Minibinder design against a legume histidine-containing phosphotransfer protein

The target is a histidine-containing phosphotransfer protein from Fabaceae.

Target sequence: MDVIQLQRKMQEHQTALIREGFLDDQFKQLQKLQDESSPDFVIEVVTMYFDDSENLLKGMARTLEQAPVDFKQVDAYVHQYKGSSASVGAARVKSVCIAFRNFCEAQNLEG

Starting minibinder sequence: MSTFEELLKKLKEENAELAYGLGKLAVAIYFKNNPEIAKSLTPEEKAEVKDEYGRKVYERFRQ

All structures and binding outcomes described here come from computation, and none has been measured.

Trial 1 makes the substitution K32V, which ranks about level with the starting design. Lys32, on the binder's first helix, lies against target Gln7 and Met10. Valine keeps those contacts and adds Leu6, so the positive charge appears dispensable. The starting design remains the template, meaning the best design so far, on which each trial is built and against which it is judged.

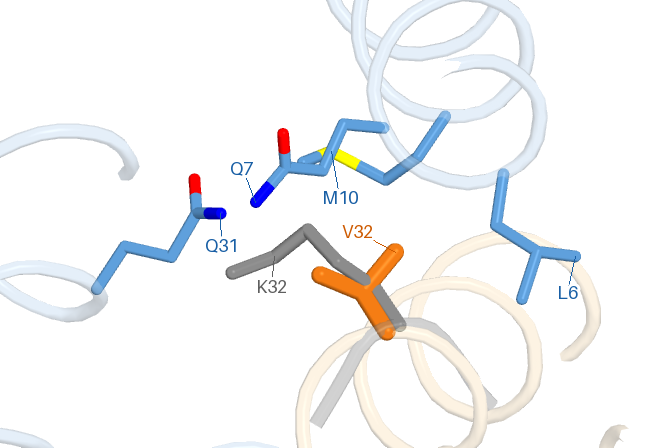
K32V beside target Leu6, Gln7, Met10 and Gln31, with the old side chain in gray, the new one in orange and target residues in blue. Only one of the repeated predictions is pictured each time, with dashes for its possible hydrogen bonds; the discussion ignores those that don't recur across predictions.

Trial 2 combines A19I, L25H and F31M on the first helix and ranks far lower. Isoleucine at 19 meets target Phe50 as alanine does, and position 31 merely loses a grazing contact with target Leu6. Leu25 nestles among target Met10, His13, Gln14, Leu17 and Phe27, whereas histidine hydrogen-bonds to Gln14 but lets go of His13 and Leu17. A polar ring in this largely hydrophobic site is a plausible cause, though the substitutions cannot be separated. None is kept.

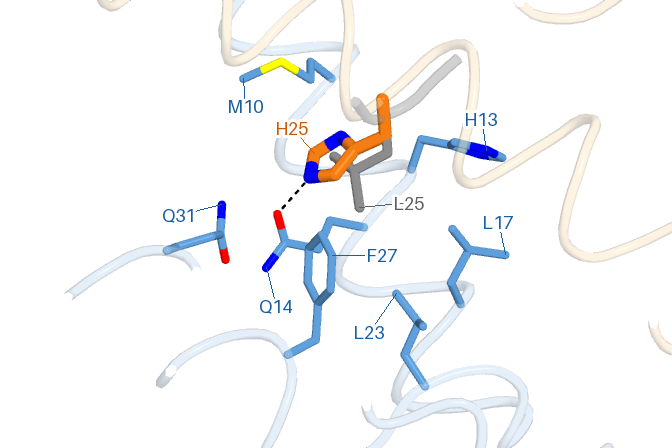
L25H among target Met10, His13, Gln14, Leu17 and Phe27.

In trial 3, L7I is predicted to be harmless. Leu7, near the start of the first helix, rests on target Phe100 and Phe103. Isoleucine holds these and also touches Val96 and Ala99. The extra contacts bring no advantage, which suggests that either hydrophobic shape covers the aromatic patch adequately. The template keeps leucine.

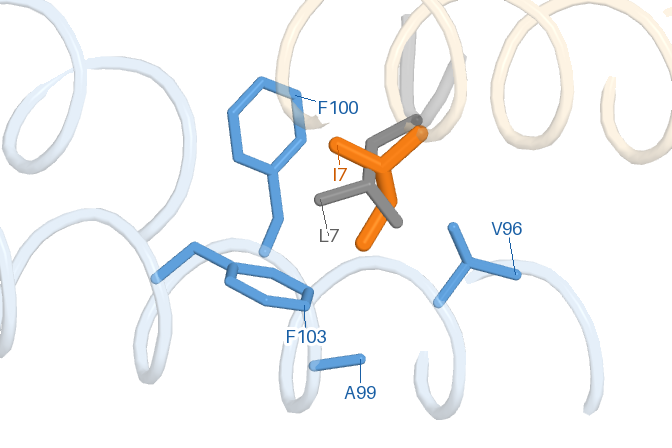
L7I with target Val96, Ala99, Phe100 and Phe103.

Trial 4, L11R, gives a much poorer predicted binder. One helical turn further along, Leu11 sits in a pocket formed by target Leu57, Met60, Tyr81, Val96 and Phe100. With arginine, the binder has no reliable modelled placement, so its new contacts cannot be described. The likely problem is forcing a long, charged side chain into a nonpolar pocket, and the substitution is dropped.

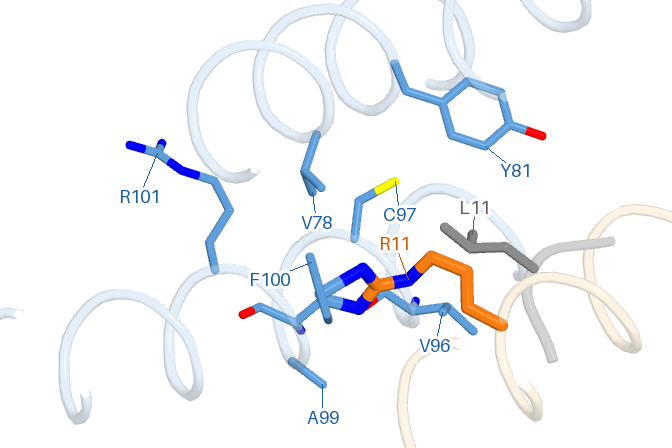
L11R near target Tyr81, Val96 and Phe100.

Trial 5 introduces E14M, and the design ranks far lower. Glu14, on the first helix, forms a salt bridge with target Arg92. Methionine still lies along Arg92 and reaches Val93 and Val96, but it cannot pair with the charge. Binder Leu11 also loses target Met60, and binder Leu25 loses target Leu17. The added hydrophobic contact seems a poor exchange for the ion pair, and Glu14 stays.

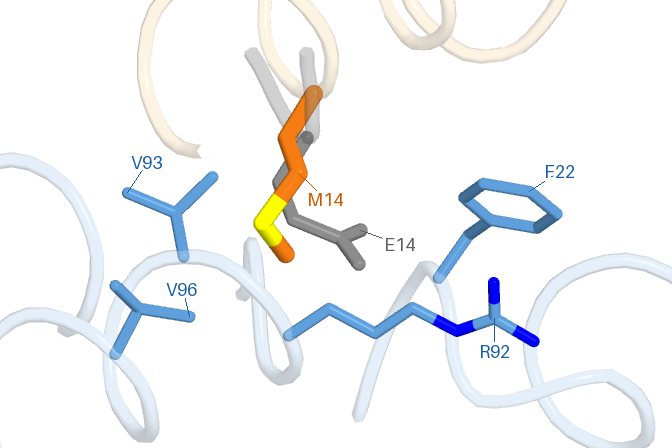
E14M with target Phe22, Arg92, Val93 and Val96.

A26P, in trial 6, is predicted to be very harmful. Ala26 rests on target Ile43 and Val46, while proline only grazes Ile43. Its binder neighbors suffer too, as Leu25 parts from target His13 and Leu17, and Ile29 from target Phe27. Proline lacks the backbone NH needed for helical hydrogen bonding and probably distorts this stretch of the first helix. It is discarded.

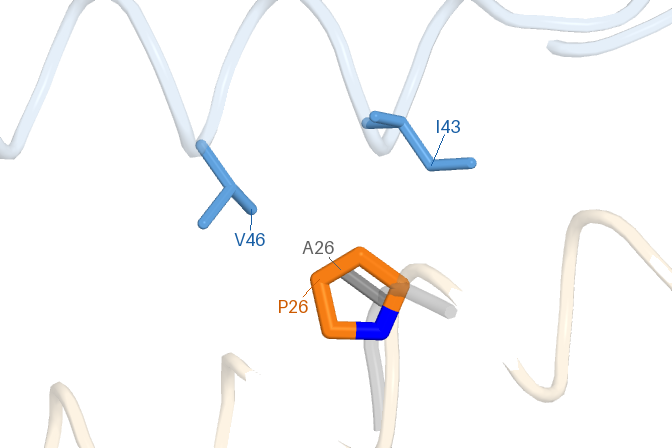
A26P opposite target Ile43 and Val46.

Trial 7 tests R60L, which ranks lower. From the binder's third helix, Arg60 lies over target Phe50 and makes salt bridges with Asp51 and Glu54. Leucine gives these up and scarcely reaches Glu54. It may be too short to engage this acidic surface, and the template retains arginine.

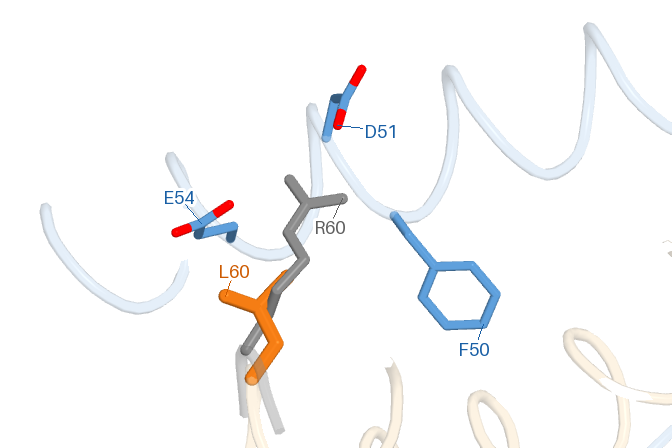
R60L facing target Phe50, Asp51 and Glu54.

With A38V, trial 8 yields a poorer predicted binder. Ala38, on the second helix, touches target Leu6, and so does valine, so the contacts do not explain the result. Valine's branched side chain generally suits helices less well than alanine, which could contribute. Alanine is retained.

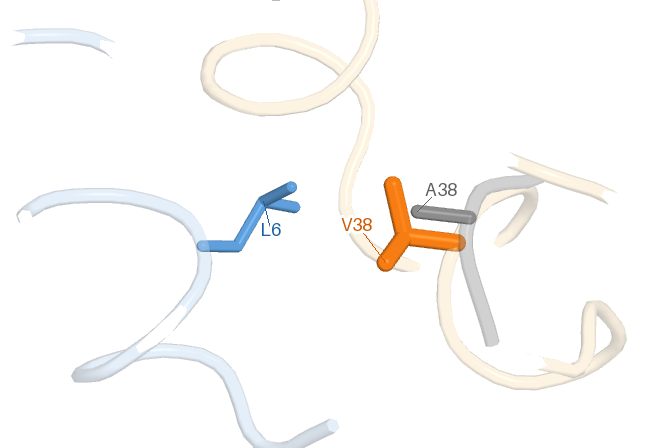
A38V next to target Leu6.

Trial 9 makes R60S and ranks far below the template. Serine loses the arginine's salt bridges and its contact with target Phe50, leaving only a faint touch on Glu54. Polarity alone apparently does not suffice when the side chain cannot span the gap to the target. The substitution is not kept.

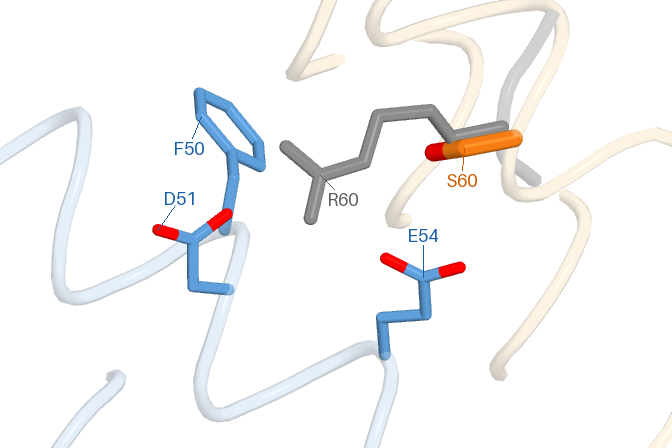
R60S facing target Phe50, Asp51 and Glu54.

In trial 10, R60Y is predicted to be harmless. Tyrosine also gives up the salt bridges, but it lies against target Glu54 and hydrogen-bonds to it. Elsewhere, binder Asn15 picks up target Phe50, while binder Ala26 slips off target Ile43 and Val46. Set beside leucine and serine, tyrosine suggests that reaching Glu54 matters more than carrying a charge. With no gain, the template is unchanged.

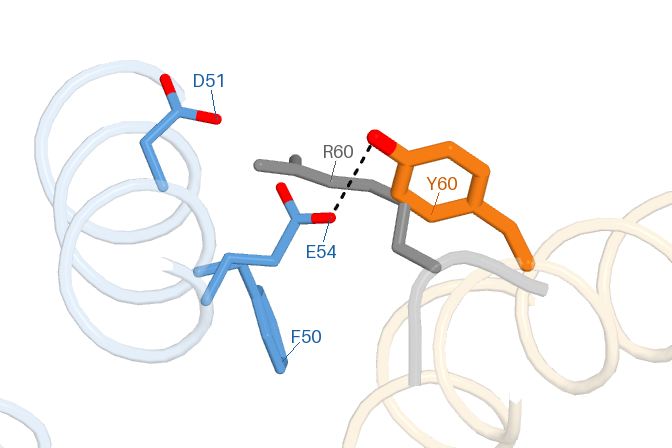
R60Y facing target Phe50, Asp51 and Glu54.

Trial 11, A28E, ranks higher. Ala28, late in the first helix, touches only target Met10. Glutamate preserves that contact and extends to target His13, lying against it and forming a hydrogen bond, which probably accounts for the gain. The surrounding fit shifts as well: binder Ile29 trades target Gln31 for Ile43, and binder Ala26 loosens from target Ile43 and Val46. This design becomes the template.

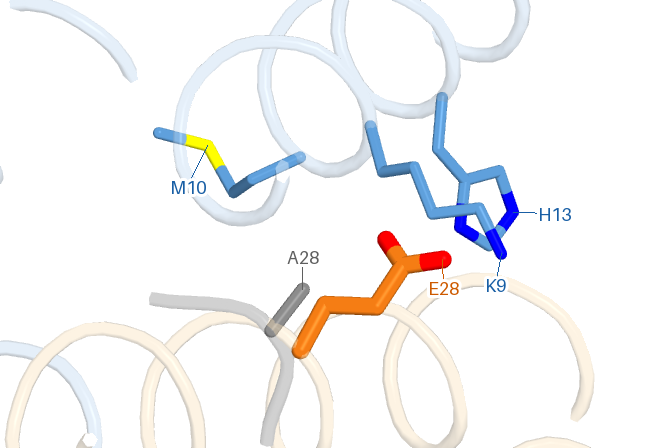
A28E with target Lys9, Met10 and His13.

Trial 12 brings together K24R, A26L and V57Q, and the result is a better predicted binder. On the first helix, arginine at 24 only brushes target His13, as lysine does. Leucine at 26 settles onto target Ile43 and Val46, which alanine hardly reaches in the template. On the third helix, glutamine at 57 keeps valine's contact with target Phe50. Binder Asn15 loses hydrogen bonds to target Tyr49 and Ser53. Filling the hydrophobic gap at 26 is a reasonable explanation, but no variant isolates it. All three substitutions enter the template.

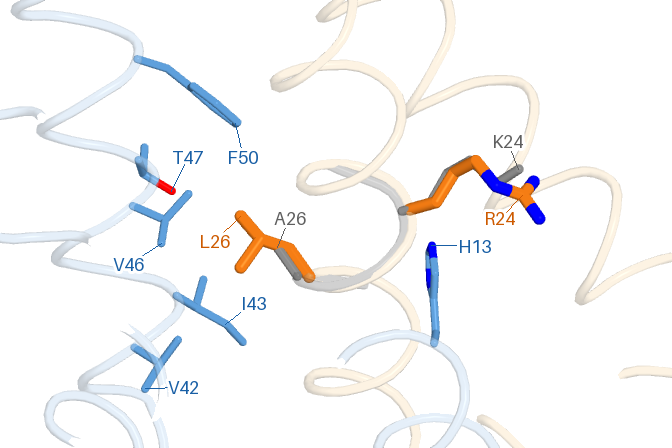
A26L and K24R, with target His13, Val42, Ile43 and Val46.

Trial 13 tries Q57N, and the ranking hardly moves. Asparagine is one carbon shorter than glutamine but still meets target Phe50, so the exact length of the amide side chain seems unimportant. Gln57 stays.

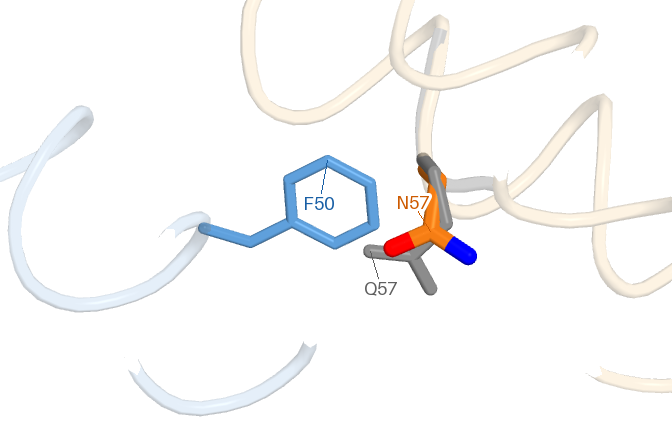
Q57N beside target Phe50.

In trial 14, N15M is predicted to be helpful. Asn15, midway along the first helix, hydrogen-bonds to target Tyr81 and touches Val93. Methionine gives up the hydrogen bond, keeps Val93 and stretches across to Tyr49, Phe50 and Ser53. The longer side chain probably fills this space more completely. Met15 joins the template.

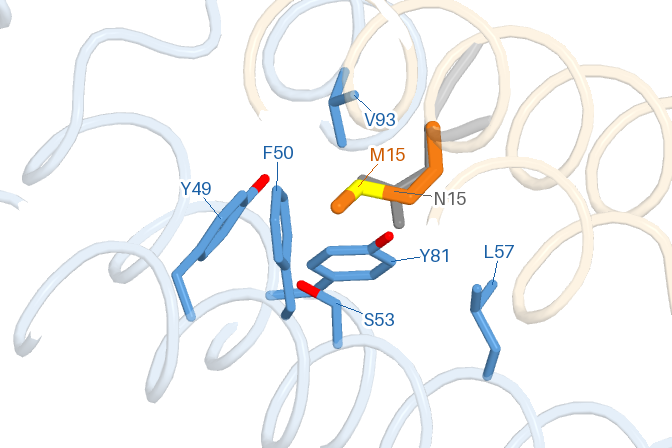
N15M among target Tyr49, Phe50, Ser53, Tyr81 and Val93.

K10R, in trial 15, ranks about the same as the template. Lysine and arginine at this first-helix position both lie against target Val96. Valine has no charge to pair with, so the contact presumably relies on the carbon stem that both provide. Lysine is kept.

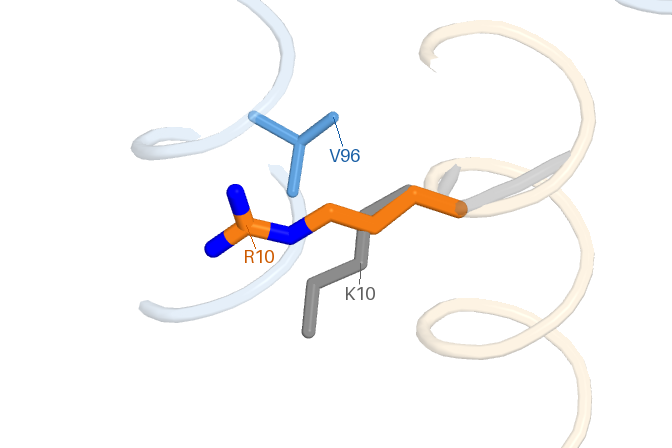
K10R beside target Val96.

Trial 16 makes I29M, which is predicted to be harmless. Ile29 sits between target Met10 and Ile43, and methionine additionally reaches Phe27 and Val42. On the binder's second helix, however, Pro35 loses target Val3 and Ala38 loses target Leu6. These gains and losses may offset each other, and the template keeps isoleucine.

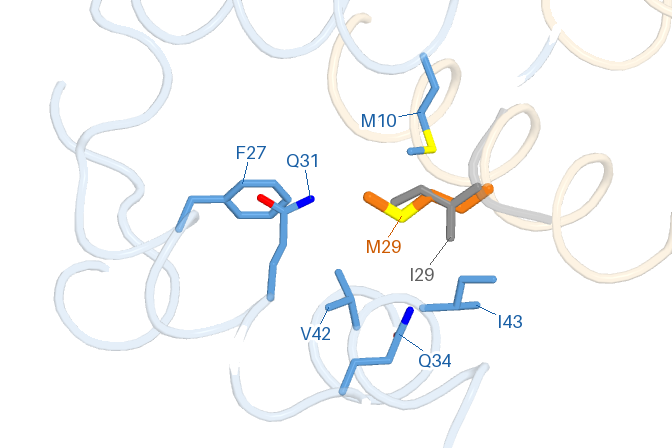
I29M with target Met10, Phe27, Val42 and Ile43.

Trial 17, M15E, ranks level with the template. Glutamate loses methionine's contact with target Phe50, but holds Tyr49, Ser53 and Val93 and hydrogen-bonds to Tyr49 and Tyr81. The site therefore seems to reward length more than hydrophobicity as such, with the tyrosine hydroxyls able to accommodate a polar tip. Met15 remains.

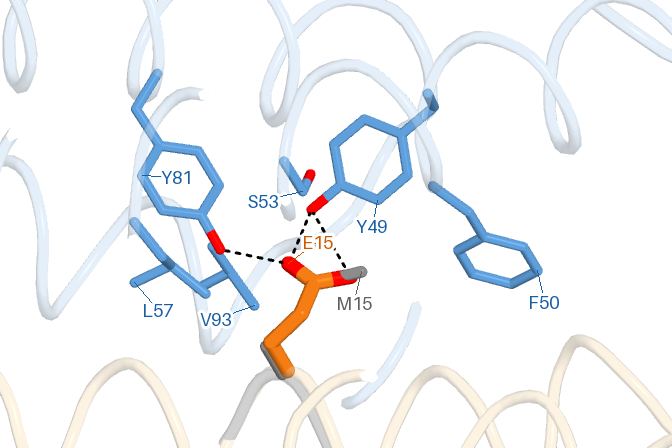
M15E among target Tyr49, Phe50, Ser53, Tyr81 and Val93.

In trial 18, R60M is neither a better nor a poorer predicted binder. Methionine forfeits the salt bridges and target Phe50, yet lies against Glu54. Although the template has changed since the earlier trials here, the pattern holds: long side chains that reach Glu54 are tolerated, and shorter ones that only graze it are not. Arg60 is retained.

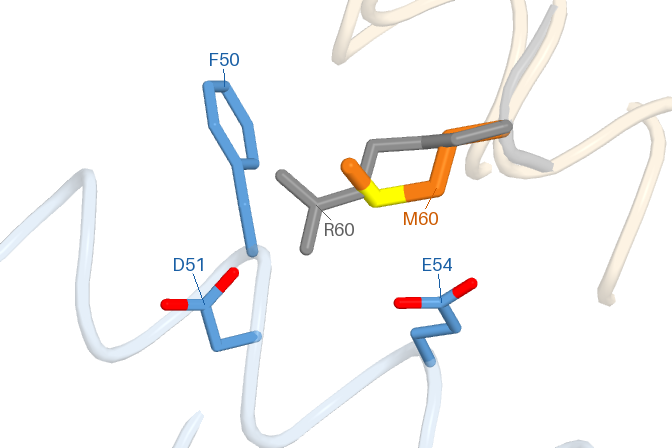
R60M facing target Phe50, Asp51 and Glu54.

Trial 19 combines A19M, L25H and E28D and ranks far lower. Methionine at 19 keeps alanine's contact with target Phe50. Histidine at 25 holds target Met10 and Phe27 but loses His13, Gln14 and Leu17. Aspartate at 28, shorter than glutamate, still touches target Met10 but no longer reaches or hydrogen-bonds to His13. As in trial 2, L25H comes with a larger residue at 19, so the blame cannot be assigned to one substitution. None is carried forward.

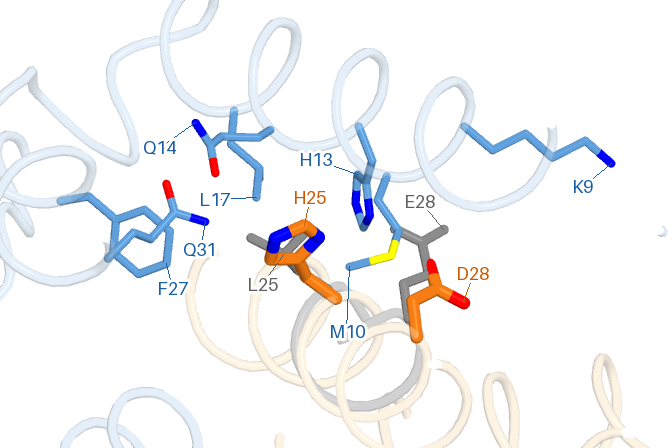
L25H and E28D, with target Met10, His13, Gln14, Leu17 and Phe27.

The best design overall is the template from trial 14, carrying N15M, K24R, A26L, A28E and V57Q. It ranks far higher than the starting design, and its interface is predicted with confidence.

Final minibinder sequence: MSTFEELLKKLKEEMAELAYGLGRLLVEIYFKNNPEIAKSLTPEEKAEVKDEYGRKQYERFRQ

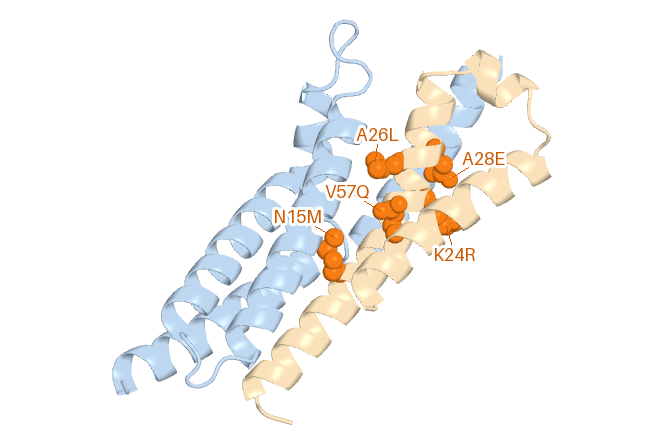
The whole final complex, with the target in pale blue, the binder in pale orange and side chains that differ from the start as orange spheres.

Against this target, the predictions favor a long, unbroken first helix with a hydrophobic face. At one end, binder Phe4, Leu7, Leu8 and Leu11 cover the surface around target Met60, Leu64, Phe100 and Phe103. Further along, binder Leu18, Leu22, Leu25, Leu26 and Ile29 cover target Met10, Phe22, Leu23, Phe27, Ile43 and Val46. Positions 4, 8, 18 and 22 are never varied, so their importance is inferred from contacts alone. Binder position 15 does best with a long side chain, methionine or glutamate, that reaches target Tyr49 and Ser53.

The favored polar contacts are binder Glu14 with target Arg92 and binder Glu28 with target His13. On the third helix, binder Phe61 rests on target Phe50 and Leu57, and position 60 needs enough reach to engage target Glu54, which arginine, tyrosine and methionine all supply. Binder positions 7, 10, 29, 32 and 57 accept the alternatives tried without gain.

The predictions argue against arginine in the pocket at binder position 11, loss of the acid at 14, proline at 26, valine at 38, and leucine or serine at 60. Histidine at 25 and larger residues at 19 are also suspect, though they are only tested together.